Designing a minibinder for a Brachyspira lipocalin-like domain-containing protein

Target sequence: MKKKLMSILFLTAILFVSCSNENKTGPSSNNNNDLKYSGSWTFTNTPNYKGGVLTINKDGSCIINNKKAESFTKNSENNYVIVFKENLVQDYVTAVITLTLDITFDTENSGTVKINEKAVSEDGTELHNADVNEIITKNI

Starting binder: QERETRERRQLIASVFRRVLRYERRRRRGRRRRRRRRFSEEELSEMLRFAFAAYFFGADPAAAAALL

Backbone model:
């Protein structure tokens, strides 16, 4: 059956297409050449986050697991705030899901992250609101 | 890739449905609520796990633990 061959080509095409049309908001500024902490960072502290990778590009765009950040803010030289937001419509649930990363960089290769996890259903019911403290380290 | 993304969407949605059901029963004051299926702590743990899995694509070891 040709679906197996098309599956291989489809996976390749997904990788190419995934970068194209989802980013409506992106980071608002493109003068971020002085982003000292751009790079690839791994979460290391909690079971649920350990091994997760955050990419901060020099243009301020941010990615976790192929999901692009809705916003990036440099509050100070050592503090970045990154917001990921998604609309979930799945299995009779409609909700807005927001992950907020408030990163304080302690060294060129390490930082602490205050994470807020929030979900609100379409009718306004708060489904989730939790804070997590994490640690990120810069990948080689 | 699409299968894993769908599975994570299904997981978080299922936990959200449990929260919605819990909140609706609580608002109605249903007395059978003494026999909650999940404690608030268990629900909170499931929420934190599902939330992280959704955004991070779950550590392969963590994803295996869901099975």
């Amino acid at each position: 059956m040709k679906k197996k061959l098309m599956s291989i080509l489809f996976l390749t095409a997904i990788l190419f297409v995934s970068c194209s049309n989802e980013n409506k908001t992106g980071p608002s500024s493109n003068n971020n050449n002085d982003l000292k902490y751009s790079g690839s960072w791994t979460f290391t502290n909690t079971p649920n986050y350990k091994g997760g990778v955050l990419t901060i590009n020099k243009d301020g765009s941010c990615i976790i697991n192929n999901k692009k950040a809705e916003s990036f803010t440099k509050n100070s030289e050592n503090n970045y705030v990154i917001v990921f937001k998604e609309n979930l419509v799945q299995d009779y649930v409609t909700a807005v899901i927001t992950l907020t990363l408030d990163i304080t960089f302690d060294t060129e290769n390490s930082g602490t992250v205050k994470i807020n996890e929030k979900a609100v259903s379409e009718d306004g019911t708060e489904l989730h609101n939790a804070d997590v403290n994490e640690i990120i380290t810069k990948n080689i | 890739q699409e299968r894993e993304t769908r599975e994570r969407r299904q997981l978080i949605a299922s936990v959200f449905r449990r929260v919605l059901r819990y909140e609706r029963r609580r608002r109605r004051g249903r007395r059978r609520r003494r026999r909650r299926r999940f404690s608030e702590e268990e629900l909170s743990e499931m929420l934190r796990f599902a939330f992280a899995a959704y955004f991070f694509g779950a550590d392969p070891a963590a994803a295996a633990a869901l099975l």

Nothing here was tested at the bench: all structures and all effects on binding are computed predictions.

1. In the binder's first helix, F16 lies against a hydrophobic target patch including L88, V93, I97 and L127, while R17 forms a salt bridge with target D91. What follows from F16Q and R17H? Prediction: Binding is predicted to weaken sharply, and no reliable bound arrangement emerges. A polar amide probably suits the patch poorly, and a shorter, mostly neutral histidine would struggle to replace the salt bridge. The starting design remains the running best.

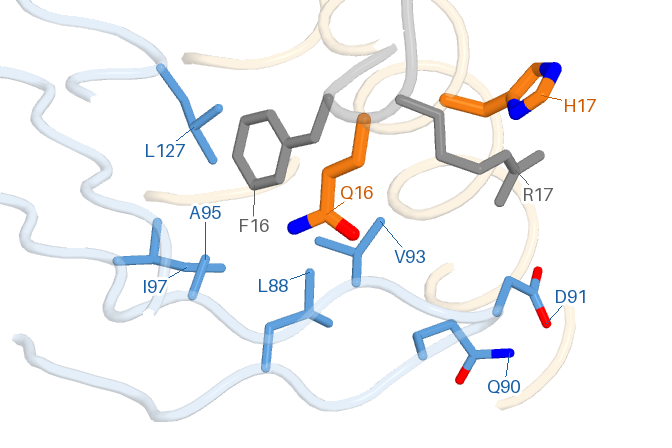
F16Q and R17H laid onto the earlier pose near L88, D91 and L127, with old side chains gray, new ones orange and target residues blue. Throughout, dashed lines are the polar contacts of just the one model drawn; the discussion ignores those that don't recur across predictions.

2. In the second helix, L47 touches target H128, and F56 rests against target F43, Y49, G52 and I64. How do L47R and F56M fare? Prediction: The modelled interface improves, and both mutations enter the running best. R47 still meets H128, M56 keeps F43, Y49 and I64, and binder R48 gains a hydrogen bond to the backbone of target D131. Flexible methionine may settle more easily than a ring, though the contribution of each mutation is unresolved.

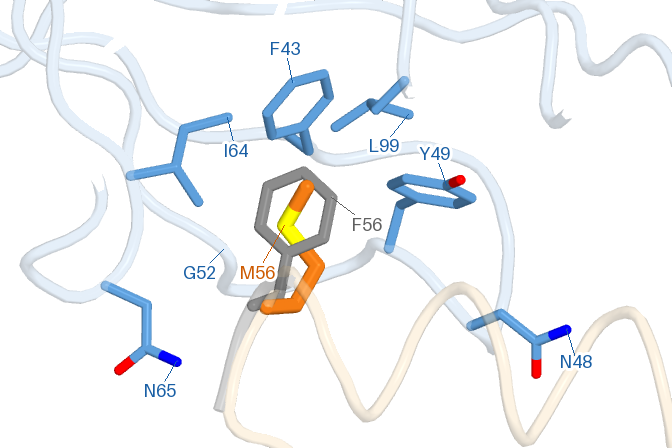
F56M among target F43, Y49, G52 and I64.

3. Binder I12 touches target L88, and F16 now spans the target patch from L88 to H128. What do I12M and F16L do? Prediction: This design is a poorer predicted binder and is set aside. The binder shifts, M12 finds no lasting partner, L16 reaches only L88 and I97, and binder R9 lets go of target Q90. Both replacements are hydrophobic, so the difficulty may be their combined shape.

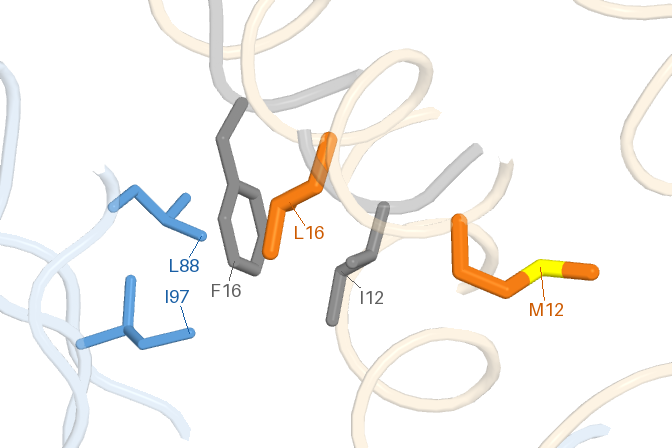
F16L and I12M beside target L88 and I97, with the old binder laid onto the new pose.

4. Binder L20 touches target T125 and L127, R47 meets H128, and M56 sits by F43, Y49 and I64. Binder Y54 lies against K67 and I97 and hydrogen-bonds to E86. What is the effect of L20D, R47Q, Y54K and M56V? Prediction: The combination is computed to be highly unfavorable, with no dependable docking, and the running best stands. Aspartate beside target L127 and lysine near the like-charged K67 are both plausible liabilities.

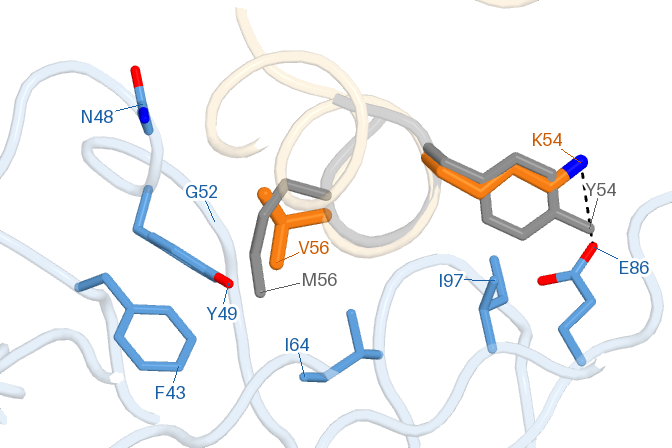
M56V and Y54K with target Y49, I64, E86 and I97.

5. Binder R48 touches target A130 and bonds to the D131 backbone, while F16 covers the L88 patch, Y54 bonds to E86 and M56 contacts F43, Y49 and I64. What happens with F16W, R48D, Y54Q and M56V? Prediction: The modelled interface deteriorates greatly, so none is kept. W16 touches only L88, D48 sits near the negative target E117, and V56 loses F43 and I64, although Q54 preserves the E86 bond. Charge repulsion and poorer hydrophobic fit probably add up.

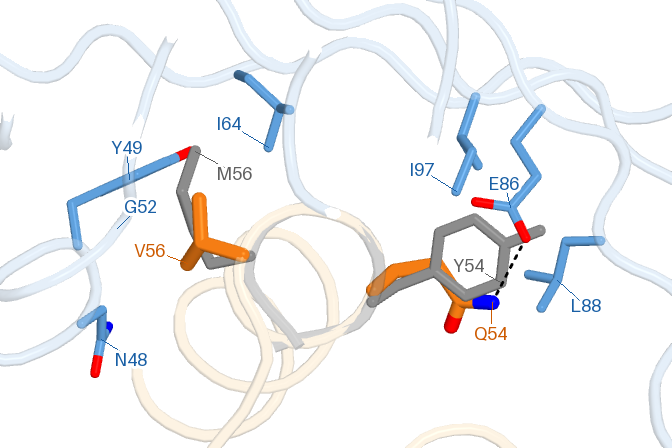
M56V and Y54Q near target Y49, G52, E86 and I97.

6. Binder A52 sits against the target loop residues N48 and Y49, and F55 nestles among target K67, F84, E86, I97 and L99. How does the design respond to A52E and F55L? Prediction: It is expected to be a much weaker binder, lacks a trustworthy pose and is dropped. Glutamate may crowd a space suited to alanine, while leucine may underfill the site of the ring.

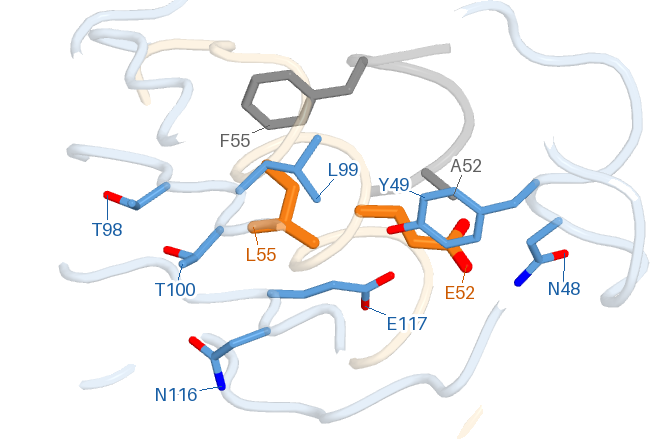
F55L and A52E laid onto the earlier pose near target N48, Y49, L99 and E117.

7. Binder R9 touches target L88 and hydrogen-bonds to Q90, R27 bonds to D123 and T125, F49 touches N48, and Y54 bonds to E86. What comes of R9M, R27K, F49Y and Y54K? Prediction: These mutations are predicted to weaken binding severely, leaving the binder's placement uncertain and the running best unchanged. Methionine cannot reproduce arginine's hydrogen bonding, and Y54K again removes a ring from beside I97, but neither is tested alone.

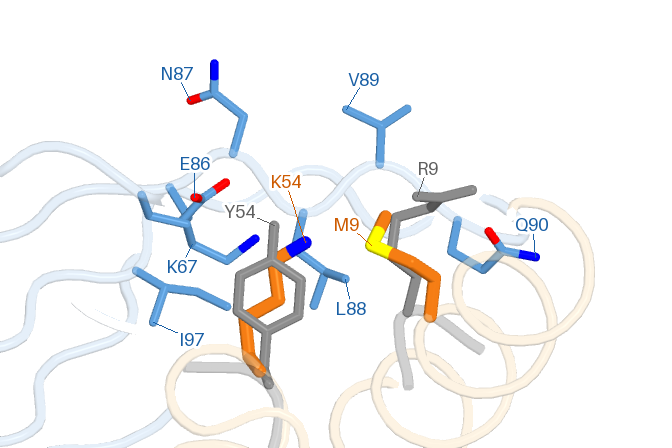
Y54K and R9M with target K67, E86, L88 and Q90.

8. Binder R48 contacts target A130 and D131, and F55 occupies the site lined by F84, I97 and L99. What do R48A and F55L bring? Prediction: The result is a far poorer predicted binder with no convincing pose, and it is discarded. Alanine gives up the side-chain hydrogen bond to D131. F55L has now appeared with different partners and the same result, which casts suspicion on the loss of the ring.

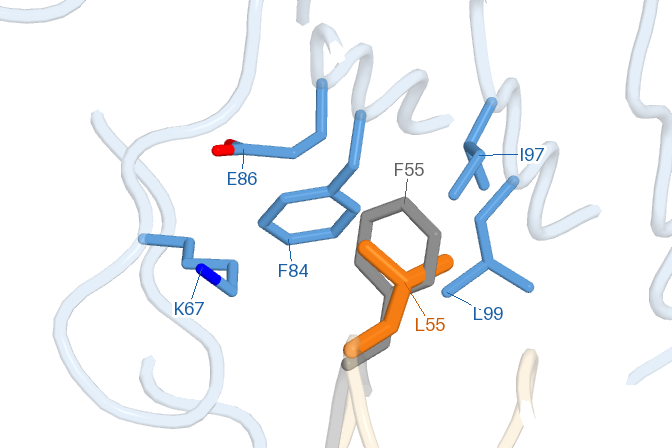
F55L among target K67, F84, E86, I97 and L99.

9. Binder V19 and L20 both lean on target L127, R47 touches H128, and Y54 contacts K67, E86 and I97. How do V19S, L20E, R47K and Y54H compare? Prediction: The modelled interface deteriorates, and the running best holds. H54 retains the E86 bond but loses K67, and K47 adds a bond to the L127 backbone. S19 has no stable contact, while E20 keeps only L127. Polar groups likely make a poor cover for that leucine.

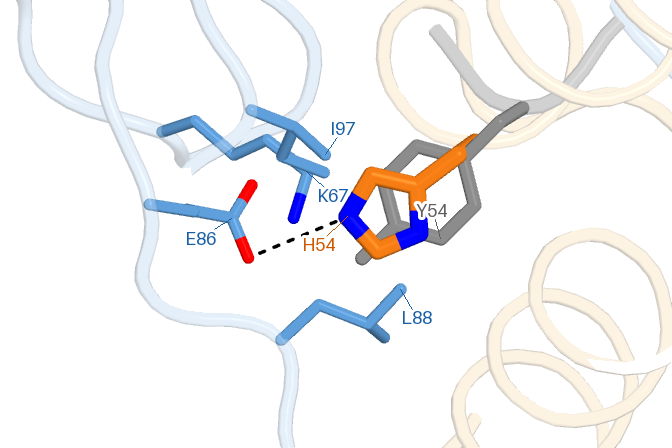
Y54H beside target K67, E86, L88 and I97.

10. Binder R27 pairs with target D123, R47 touches H128, and F55 and M56 fill neighboring sites by F84 and F43. What results from R27Y, R47I, F55L and M56L? Prediction: The set is computed to be strongly unfavorable and is not retained; no bound arrangement is credible. Tyrosine cannot form the D123 salt bridge, and leucine at 55 is again a suspect, though the other changes may contribute.

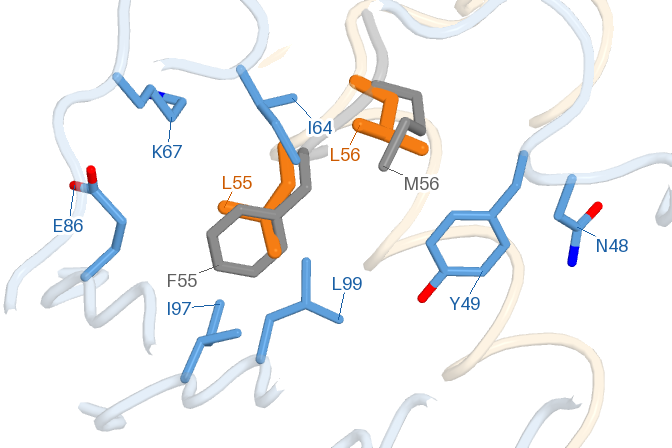
F55L and M56L near target Y49, I64, I97 and L99.

11. Binder R9 and A13 both touch target Q90, with R9 also on L88 and A13 on V93. What is the effect of R9M and A13V? Prediction: The design is expected to be a weaker binder and is left behind. M9 keeps L88 and V13 keeps V93, but both lose Q90, hydrogen bond included. Added hydrophobicity apparently does not compensate at this polar spot.

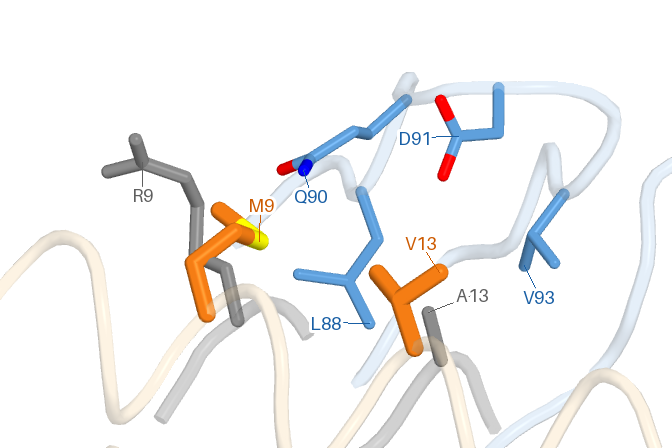
R9M and A13V with target L88, Q90 and V93.

12. Binder R17 engages target D91 through a salt bridge and a backbone hydrogen bond, and L20 touches T125 and L127. What do R17A and L20F change? Prediction: Predicted binding weakens greatly, and neither mutation is adopted. A17 keeps only V93, and F20 contacts A119, L127 and H128, while binder R9 and I12 lose Q90 and L88 respectively. Removing the D91 anchor while adding bulk may unseat the first helix.

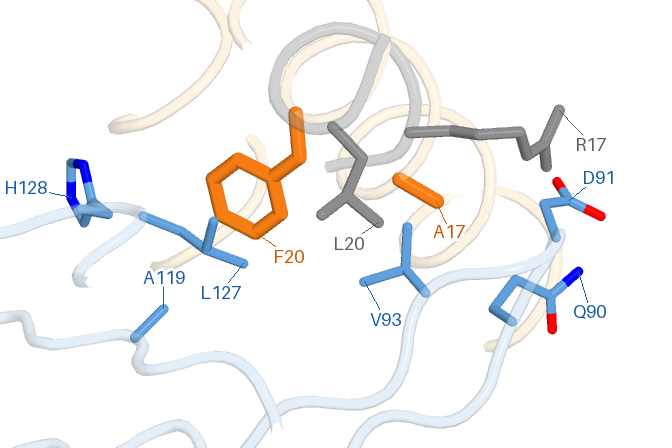
L20F and R17A near target D91, V93, A119 and L127, with the old binder laid onto the new pose.

13. Binder T5 has no consistent target partner, F16 covers the patch between L88 and H128, L20 touches T125 and L127, and F49 touches N48. What follows from T5E, F16L, L20I and F49L? Prediction: Together they are predicted to strengthen binding, and this design becomes the running best. E5 forms a salt bridge with target K67, L16 contacts A119 and L127, I20 contacts V93 and L127, and L49 keeps N48. Binder I12 also reaches I97. The new charge pair and repacking may both help; since design 3 also carried F16L, leucine's value seems to depend on its neighbors.

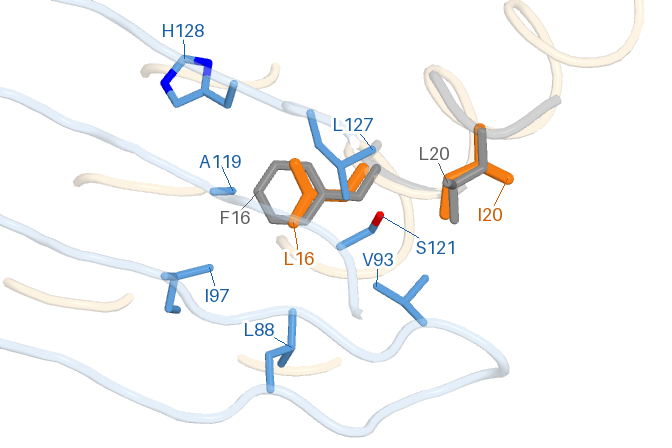
F16L and L20I beside target V93, A119 and L127.

14. Binder E7 makes no sustained contact, I12 touches target L88 and I97, L49 meets N48, and M56 contacts F43, Y49, G52 and I64. How do E7L, I12F, L49Q and M56F fare? Prediction: The design is a poorer predicted binder, so the running best stays. F12 and F56 keep the same partners, L7 gains none, and Q49 only grazes N48. The binder shifts and Y54 loses I97, perhaps to accommodate the bulkier rings.

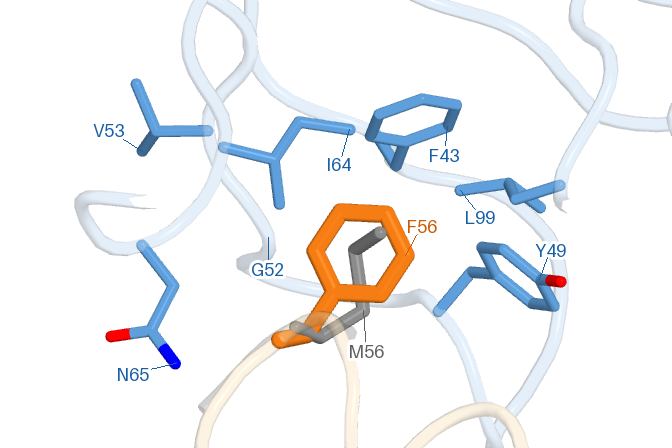
M56F among target F43, Y49, G52 and I64.

15. Binder R8 just brushes target N65, whereas F55 is surrounded by K67, F84, E86, I97 and L99. What happens with R8K and F55V? Prediction: The modelled interface deteriorates markedly, and the pair is rejected. K8 has no regular contact, V55 reaches only L99, and binder Y54 loses K67. Because R8K is a conservative change at the periphery, the underfilled site at 55 is the likelier cause.

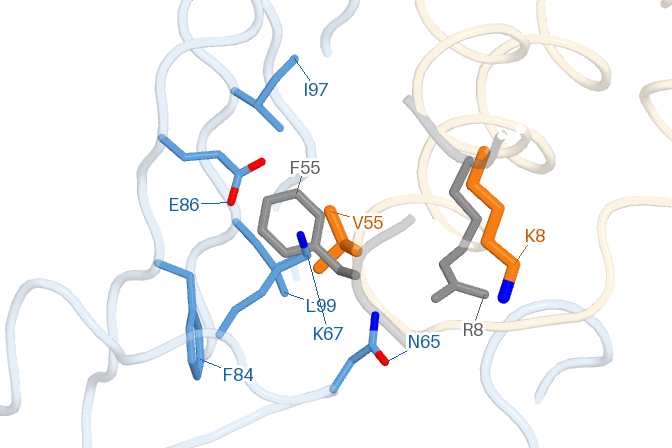
F55V and R8K with target N65, F84, I97 and L99.

16. Binder R9 touches target L88 and Q90, L49 meets N48, F51 lies across I97 to L99, E117, K118 and H128, and F55 sits by F84. What do R9E, L49S, F51V and F55M do? Prediction: The design is expected to be a far weaker binder and goes no further. M55 keeps the ring's partners, but V51 retains only E117, E9 loses its hold and S49 scarcely meets N48. The pose shifts and the salt bridge from binder E5 to target K67 breaks. Losing the broad surface of F51 probably matters considerably.

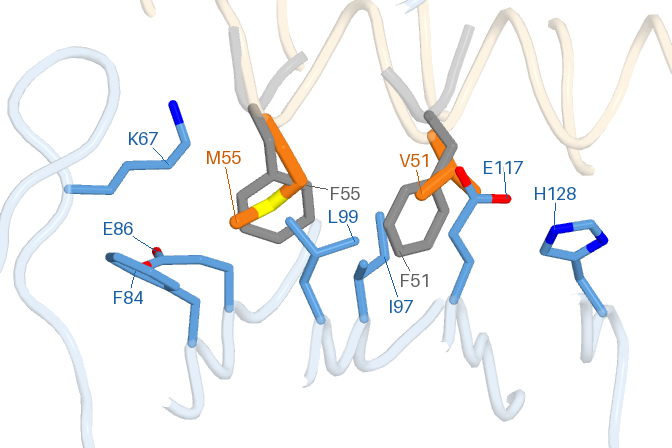
F55M and F51V near target F84, I97, L99 and E117.

17. Binder A52 rests on target N48 and Y49, and G57, in the loop after the second helix, lightly touches N65. What is the outcome of A52D and G57D? Prediction: The pair is computed to be very unfavorable, yields no reliable pose and is not carried forward. As in design 6, an acid at 52 may be too large and polar for its place, and replacing glycine could also strain the loop.

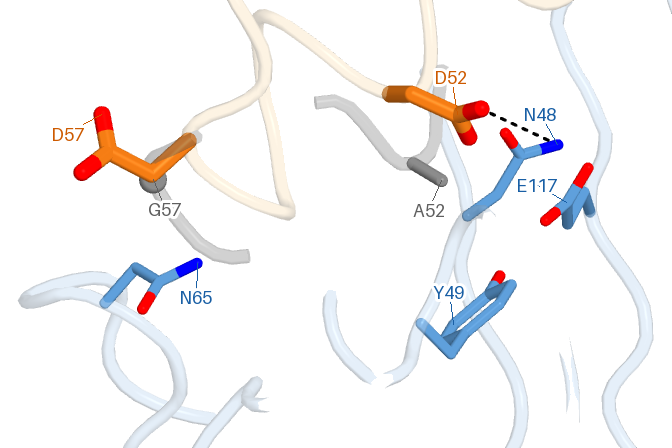
A52D and G57D with target N48, Y49 and N65.

The best design overall is design 13, a better predicted binder than the start, carrying T5E, F16L, L20I, L47R, F49L and F56M.

Final binder: QEREERERRQLIASVLRRVIRYERRRRRGRRRRRRRRFSEEELSEMRRLAFAAYFMGADPAAAAALL

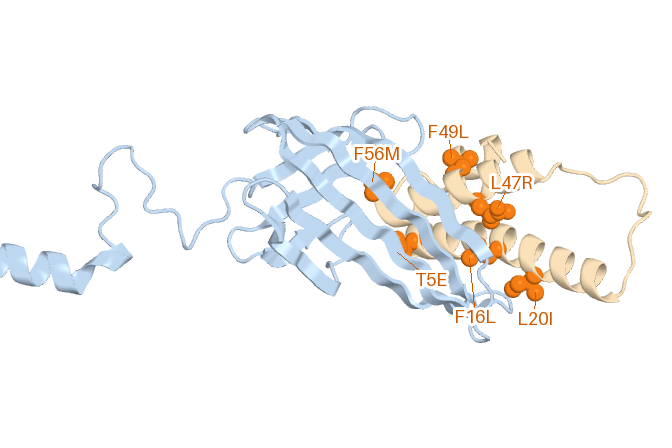
The whole final complex, with the target pale blue, the binder pale orange and side chains that differ from the start as orange spheres.

On the binder's second helix, the predictions favor phenylalanine at 51 and 55 against the target strands around I97 and L99, tyrosine at 54 bonding to E86, a small alanine at 52, and methionine at 56 beside F43 and I64. Arginines at 47 and 48 suit target H128 and A130.

On the first helix, they favor aliphatic side chains at 12, 16, 19 and 20 over target L88, V93, I97 and L127, with alanine at 13. Polar contacts border this patch: glutamate at 5 for target K67, arginine at 9 for Q90, and arginine at 17 for D91.

The predictions argue against shrinking the rings at 51 and 55, placing acids at 48 or 52 or lysine at 54, and putting polar side chains at 16, 19 or 20. Every mutation was tried in company, so these preferences are inferences from combinations.